# Editing a minibinder against a rubredoxin-type protein

The target is the rubredoxin-type Fe(Cys)4 protein from Desulfocurvibacter africanus.

Target sequence: MTEKTSENMRQALADTSLEAARNSVLAKLAQKSERPNAARLLKALALADEAQARRILALARGKLGGLDDGLRDLAQRKAQEDALRLKQEQALAEGRATEAALFGQILQAGRSHAELLTDPDKSPPVLFVCQICGYLIHTEAPENCPVCQAVRERFDKVE

Starting binder: DLTFEQVEPRYLPLLDQFNELVRRGVVAAFSDANRDALEEAAAQMINTYQNVESVEPGQDEIFEKELAVLRRKVARFRAVLEEILSQ

Predicted structure:
Amino acid sequence: MTEKTSENMRQALADTSLEAARNSVLAKLAQKSERPNAARLLKALALADEAQARRILALARGKLGGLDDGLRDLAQRKAQEDALRLKQEQALAEGRATEAALFGQILQAGRSHAELLTDPDKSPPVLFVCQICGYLIHTEAPENCPVCQAVRERFDKVE
Amino acid sequence: DLTFEQVEPRYLPLLDQFNELVRRGVVAAFSDANRDALEEAAAQMINTYQNVESVEPGQDEIFEKELAVLRRKVARFRAVLEEILSQ
Repeated sequence: MTEKTSENMRQALADTSLEAARNSVLAKLAQKSERPNAARLLKALALADEAQARRILALARGKLGGLDDGLRDLAQRKAQEDALRLKQEQALAEGRATEAALFGQILQAGRSHAELLTDPDKSPPVLFVCQICGYLIHTEAPENCPVCQAVRERFDKVE
Repeated sequence: DLTFEQVEPRYLPLLDQFNELVRRGVVAAFSDANRDALEEAAAQMINTYQNVESVEPGQDEIFEKELAVLRRKVARFRAVLEEILSQ
């Protein structure tokens, strides 16, 4: 009875989430191309897409359960590495080393997420996140990211 | 603005060489230790290339630091490959 609307909601979430990421990348390309008005518009469009995606997820909140259920589910998903390992192995076998490295970054950064998710209420008051690969650490931003080797300046502080 | 090929011209030929050696099954025939070392060096070279490419305009100090790391990882990858091939 509601199958079409449920599928349309899943598609809208996927579409708005993809467009947010695409428009963020396009904003950076516009900046590099010295087109600041286009860059500003694309940044705003990425924010608009994110707002739409959040609105869709808010309606789906009851399907996600409460916060405790959401944290357990997230910790479980971050602990699962098999699918990413397979993708990495397949890309290497195809001679697609660039894509394999990307899957490796996602896998390794995910391990750092899973470690902090074992007890999220004891998470330290300050976190550092690598803006390149998503590696997460709570002590201090390292000289080089152990996942992607990005320099310390690429870490964002979250407090 | 310098293109990435102008700043580190060794990267693309080495990446192409690695991908070709994998496609031909040459890397699969290496010992486990040699294969692991080469694949790790390749991943780090690739990672640092992406880091340099992602630097925003006007961030010259970050660009130079990322480029220095890339140059080290390119040199390391080449050294690892040459050592393996000399065996």

All structures and outcomes here are predictions from a structural model, and none has been measured.

## Trial 1: Ala43→Ile and Glu66→Trp

The binder's Ala43, in helix 2, grazes the target's Ala101. Glu66, in helix 3, rests against the target's Val151, hydrogen-bonds to its backbone and forms a salt bridge with Arg154.

The pair is predicted to compromise affinity severely, and the model cannot place the binder reliably. Tryptophan has no charge to offer Arg154, a likely cost, though the larger Ile43 may contribute. The starting design stays.

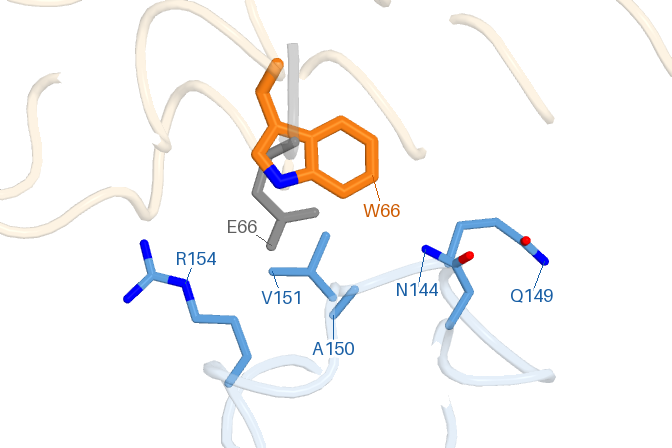
Glu66→Trp near the target's Val151 and Arg154, with the old side chain in gray, the new one in orange and target residues in blue. Throughout, dashed lines are the polar contacts of just the one model drawn; only those that persist from model to model count as bonds in the text.

## Trial 2: Gln50→Leu and Glu66→Asp

Gln50, in the binder's helix 2, lightly contacts the target's Thr98 and Gln105. Glu66 again starts out holding Val151 and Arg154.

Predicted binding worsens sharply, with no trustworthy pose, and both edits are dropped. Aspartate keeps the charge but is one carbon shorter, so reach may matter too. Leu50 could also be responsible.

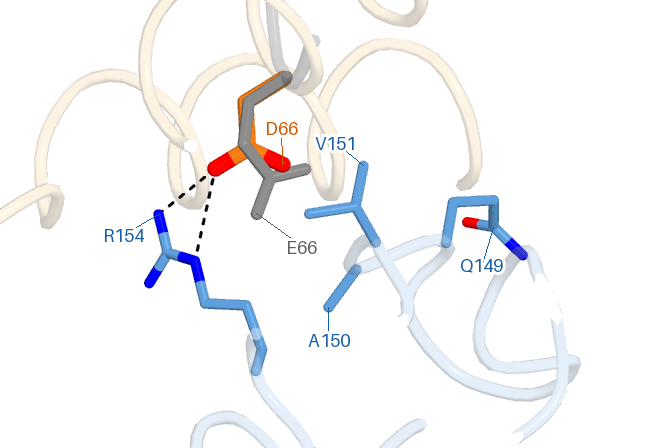
Glu66→Asp beside the target's Val151 and Arg154.

## Trial 3: Asn51→Asp and Glu56→Pro

Asn51, in helix 2, lies against the target's Ala150 and hydrogen-bonds to the Cys148 backbone, while its own backbone bonds to Arg154. Glu56, in a binder loop, forms a salt bridge with the target's Lys28.

Once these edits are made, the binder is expected to grip more loosely than the best design so far, and its position becomes uncertain. Aspartate lacks asparagine's hydrogen-bond donor and proline cannot form a salt bridge, so either could hurt. Neither is kept.

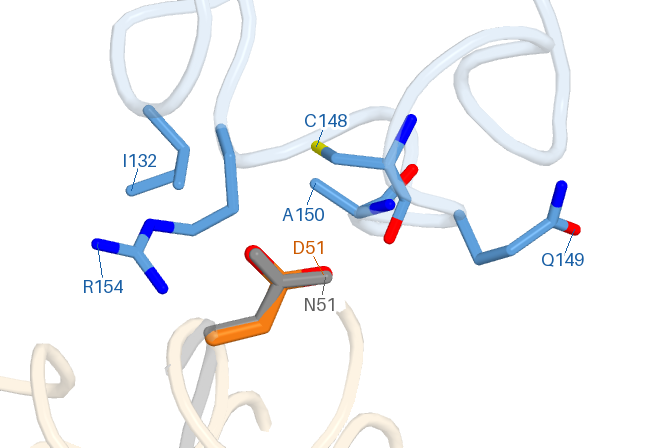
Asn51→Asp with the target's Cys148, Ala150 and Arg154.

## Trial 4: Glu56→Asn and Ile62→Ser

Glu56 pairs with the target's Lys28, and Ile62, in the binder's helix 3, leans on the target's Glu153.

In silico, this looks like a major downgrade, and no dependable complex emerges. Removing both a charge and a substantial nonpolar side chain plausibly weakens two separate contacts. The starting design remains.

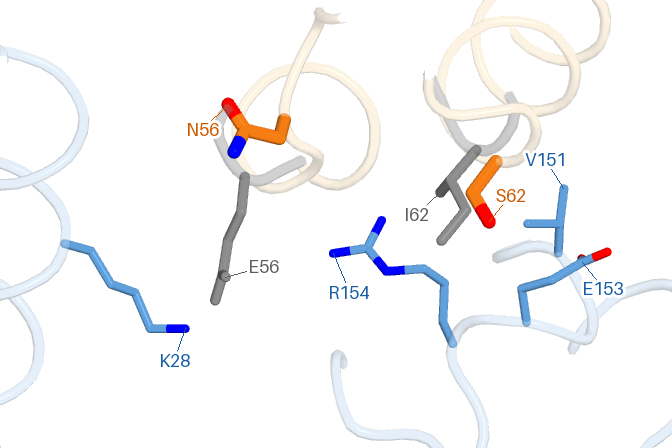
Ile62→Ser and Glu56→Asn, overlaid on the earlier design's pose, with the target's Lys28 and Glu153.

## Trial 5: Val22→Thr and Gln44→His

Val22, in the binder's helix 1, sits against the target's Ala93 and Gly95. Gln44, in helix 2, rests on the target's Gln149.

These edits boost predicted affinity, and both are carried forward. Thr22 trades the old contacts for a hydrogen bond to the target's Leu92 backbone, His44 stays on Gln149, and the binder's Phe18 now reaches Leu92. Threonine is shaped like valine but carries a hydroxyl, which may suit this accessible backbone. The trial cannot say which edit matters more.

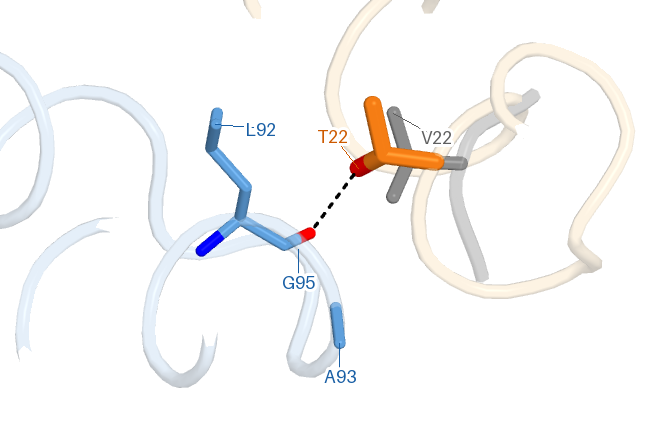
Val22→Thr next to the target's Leu92, Ala93 and Gly95.

## Trial 6: Asn19→Asp and His44→Ala

Asn19, in helix 1, nestles against the target's Gly95 and hydrogen-bonds to the backbones of Gly95 and Ala97. His44 lies on the target's Gln149.

Modelled binding worsens, so the trial 5 design stays. Asp19 keeps the Ala97 bond but loses the one to Gly95, probably because a carboxylate cannot donate to a backbone carbonyl. Ala44 only skims Gln149, a second possible cost.

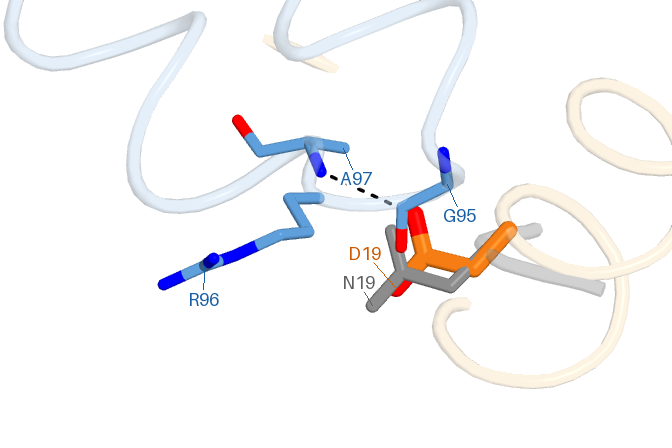
Asn19→Asp alongside the target's Gly95, Arg96 and Ala97.

## Trial 7: Glu53→Ile and Val69→Thr

Glu53, in helix 2, hydrogen-bonds through its backbone to the target's Lys32. Val69, in helix 3, brushes the target's Asn144, Gln149 and Val151.

With both edits made, the binder is predicted to hold on more tightly, and this becomes the best design so far. Ile53 keeps only faint contact with Lys32, while Thr69 hydrogen-bonds to Asn144. A hydroxyl meeting an amide is a plausible source of the gain, though it is not tested alone.

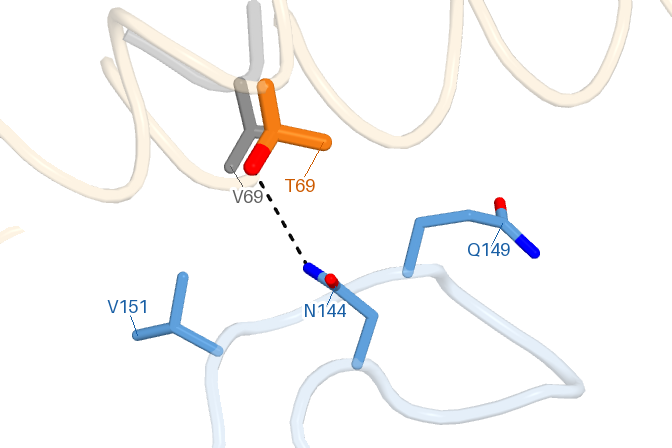
Val69→Thr among the target's Asn144, Gln149 and Val151.

## Trial 8: Thr48→Leu and Arg72→Tyr

Thr48, in helix 2, presses against the target's Gln149. Arg72, in helix 3, only just reaches the target's Asn144.

The computed result is a steep downgrade, with no convincing placement of the binder. Leu48 gives up a hydroxyl beside a polar residue, which may be unfavorable, but the effect of Tyr72 cannot be separated out. Both are discarded.

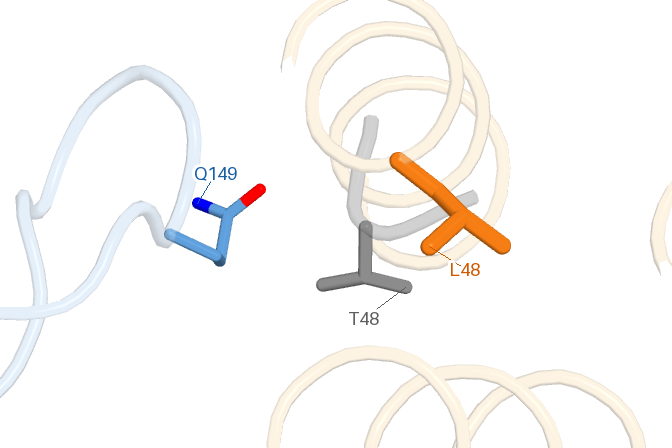
Thr48→Leu near the target's Gln149, overlaid on the earlier design's pose.

## Trial 9: Thr48→Val and Ile62→Val

Here Thr48, on the target's Gln149, loses its hydroxyl while keeping its shape. Ile62, on the target's Glu153, is trimmed by one carbon.

The pair cuts predicted affinity heavily and is set aside. Both valines keep the same partners, so the contacts do not explain the drop. Together with trial 8, it suggests that the Thr48 hydroxyl matters, although trial 4 leaves the bulk of Ile62 an equally fair explanation.

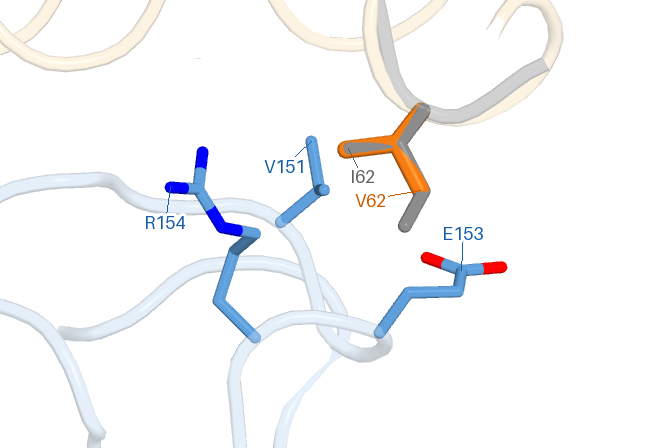
Ile62→Val with the target's Val151, Glu153 and Arg154.

## Trial 10: Glu39→Met and His44→Tyr

Both positions are in the binder's helix 2. Glu39 has a glancing contact with the target's Leu92, and His44 rests on Gln149.

Binding is predicted to become much weaker, and the model settles on no reliable pose. Tyrosine may be too large for the spot histidine fills, or losing the Glu39 charge may matter. The trial 7 design stays.

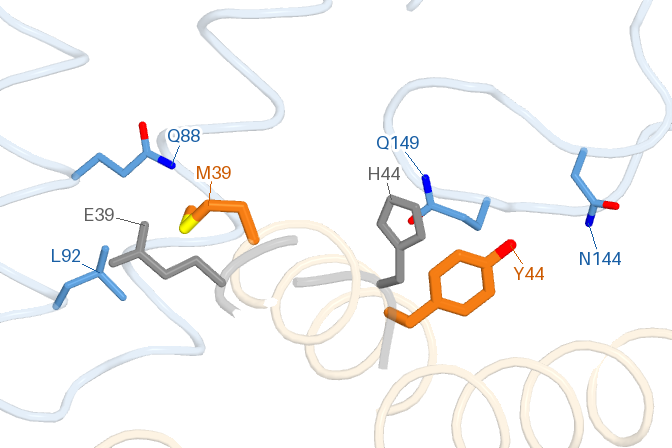
Glu39→Met and His44→Tyr, overlaid on the earlier design's pose, with the target's Leu92 and Gln149.

## Trial 11: Thr22→Asn and Val26→Glu

Thr22 hydrogen-bonds to the target's Leu92 backbone. Val26, in a binder loop, has no lasting contact with the target.

After these edits, the binder is expected to grip more tightly than the best design so far, and both are kept. Asn22 lies against Leu92 without the hydrogen bond, so that bond appears dispensable. Glu26 also stays clear of the target, while the binder's Arg23 gains contact with Gly95. Helix 1 may sit a little better, but the contacts give no clear cause.

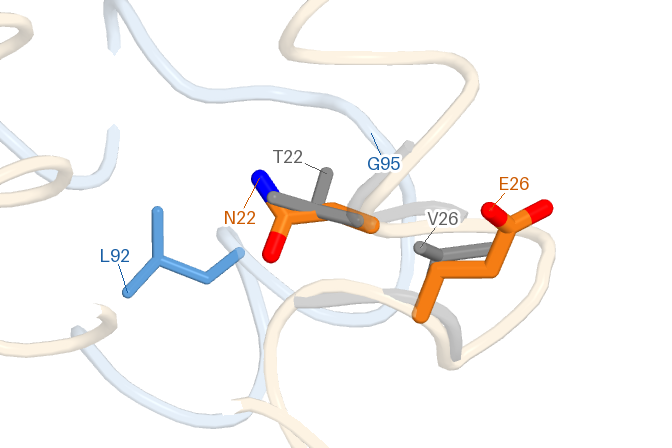
Thr22→Asn and Val26→Glu, with the target's Leu92 and Gly95.

## Trial 12: Asn22→Leu and Glu39→Ile

Asn22 sits against the target's Leu92, which the binder's Glu39 also grazes.

In silico, this looks like a large step down, with the binding position unresolved, and neither edit is kept. Adding nonpolar groups near a leucine might seem natural, but position 22 may prefer a polar side chain. Alternatively, as trial 10 also allows, Glu39 may matter more than its light contact suggests.

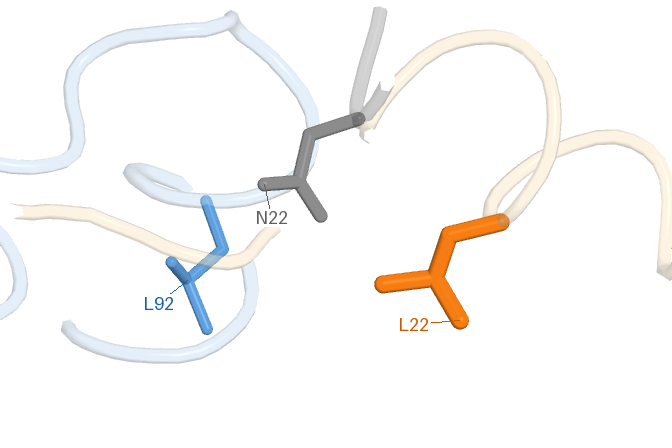
Asn22→Leu by the target's Leu92, overlaid on the earlier design's pose.

## Trial 13: Phe18→Ile and Glu56→Asp

Phe18, in helix 1, spans the target's Leu92 and Ala97. Glu56 makes its salt bridge with the target's Lys28.

These edits lower predicted affinity and are dropped. Ile18 loses Leu92 and hardly reaches Ala97, while Asp56 merely skims Lys28 and Lys32. Elsewhere, the binder's Ile62 loses a contact with Arg154, and its Glu61 comes near the target's like-charged Glu153. Both replacements seem too short to do the original jobs.

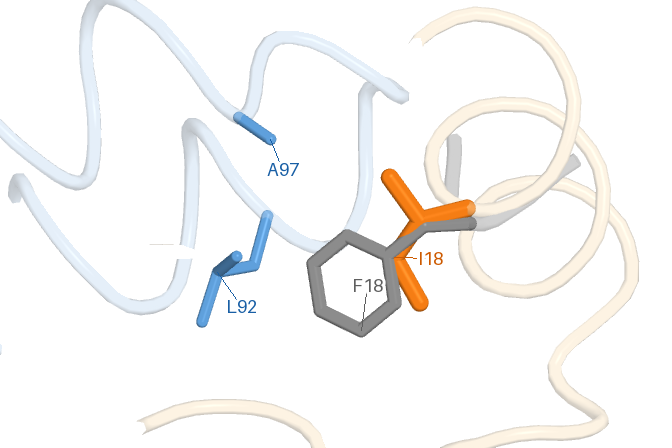
Phe18→Ile with the target's Leu92 and Ala97.

## Trial 14: Arg23→Met and Asn47→His

Arg23, in helix 1, lies along the target's Glu94 and Gly95. Asn47, in helix 2, contacts the target's Gln105 and Cys148 and hydrogen-bonds to Gln105, Gln149 and the Val147 backbone.

Computed binding worsens, leaving the trial 11 design in place. Met23 keeps both neighbors. His47 retains Gln105 and Cys148 and adds Ala101, but loses the bonds to Gln149 and Val147. The binder's Lys73 newly touches Gln149. The ring probably cannot reproduce the amide's bonding geometry, though losing Arg23's charge near Glu94 could also count.

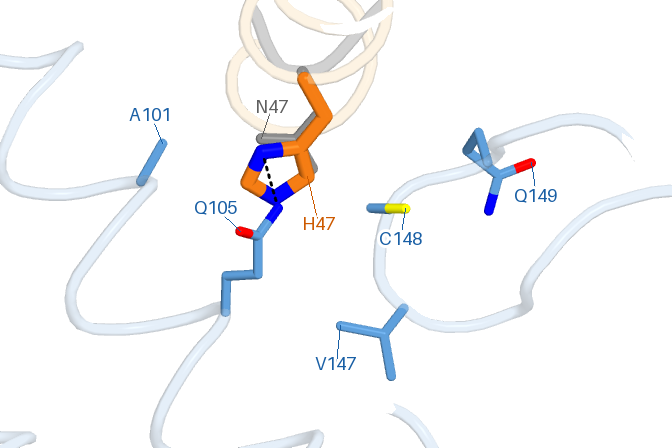
Asn47→His among the target's Ala101, Gln105, Val147, Cys148 and Gln149.

## Trial 15: Phe18→Tyr and His44→Ala

Phe18 covers the target's Leu92 and Ala97, and His44 sits on its Gln149.

Once both are changed, the binder is predicted to grip far more loosely, with no credible pose. Tyrosine's hydroxyl may fit poorly against this nonpolar patch, and Ala44 gave up most of the Gln149 contact in trial 6. Neither edit is kept.

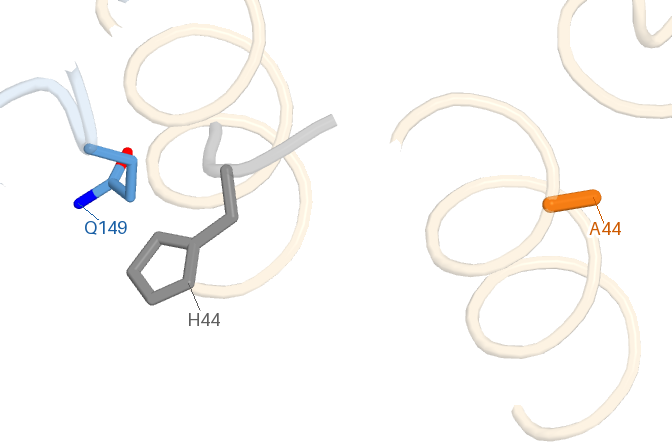
His44→Ala near the target's Gln149, overlaid on the earlier design's pose.

## The best design overall

The trial 11 design comes out on top, with a confidently modelled interface and far better predicted binding than the start. It carries Val22→Asn (by way of threonine), Val26→Glu, Gln44→His, Glu53→Ile and Val69→Thr. The Thr69 bond to the target's Asn144, seen in trial 7, is not among its final contacts.

Final binder: DLTFEQVEPRYLPLLDQFNELNRRGEVAAFSDANRDALEEAAAHMINTYQNVISVEPGQDEIFEKELATLRRKVARFRAVLEEILSQ

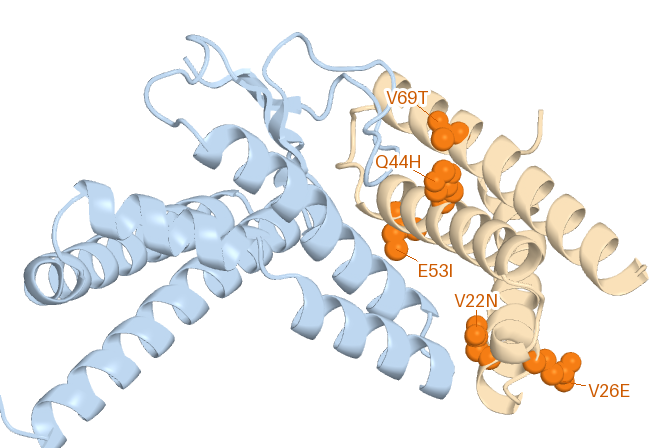
The whole final complex, with the target in pale blue, the binder in pale orange and side chains that differ from the start as orange spheres.

## What this target wants from a binder

Every trial changes two residues, so preferences at single positions are inferences.

On helix 1, the predictions favor phenylalanine at 18 over the target's Leu92 and Ala97, and asparagine at 19 to bond with the Gly95 and Ala97 backbones. A small polar residue suits 22, with Arg23 alongside the target's Glu94 and Gly95.

On helix 2, they favor Ile46 against the target's Ala97, Thr98 and Ala101, although no trial varies it. The amides of Asn47 and Asn51 engage the target's loop around Cys148, while the mid-sized, polar His44 and Thr48 rest on Gln149.

Farther along, the favored designs keep full-length glutamates at 56 and 66 to reach the target's Lys28 and Arg154. Ile62 supplies bulk against Glu153 and Arg154. The unvaried Ser54, Pro57 and Lys65 meet the target's Arg154, Lys32 and Glu153, respectively.

The predictions argue against shortening or neutralizing those glutamates, replacing the amides at 19, 47 and 51, shrinking Ile62, or swapping Phe18 for isoleucine or tyrosine. They also disfavor alanine or tyrosine at 44, leucine at 22 and nonpolar replacements at 39 and 48. Overall, they favor keeping the existing polar network and making modest changes around its edges.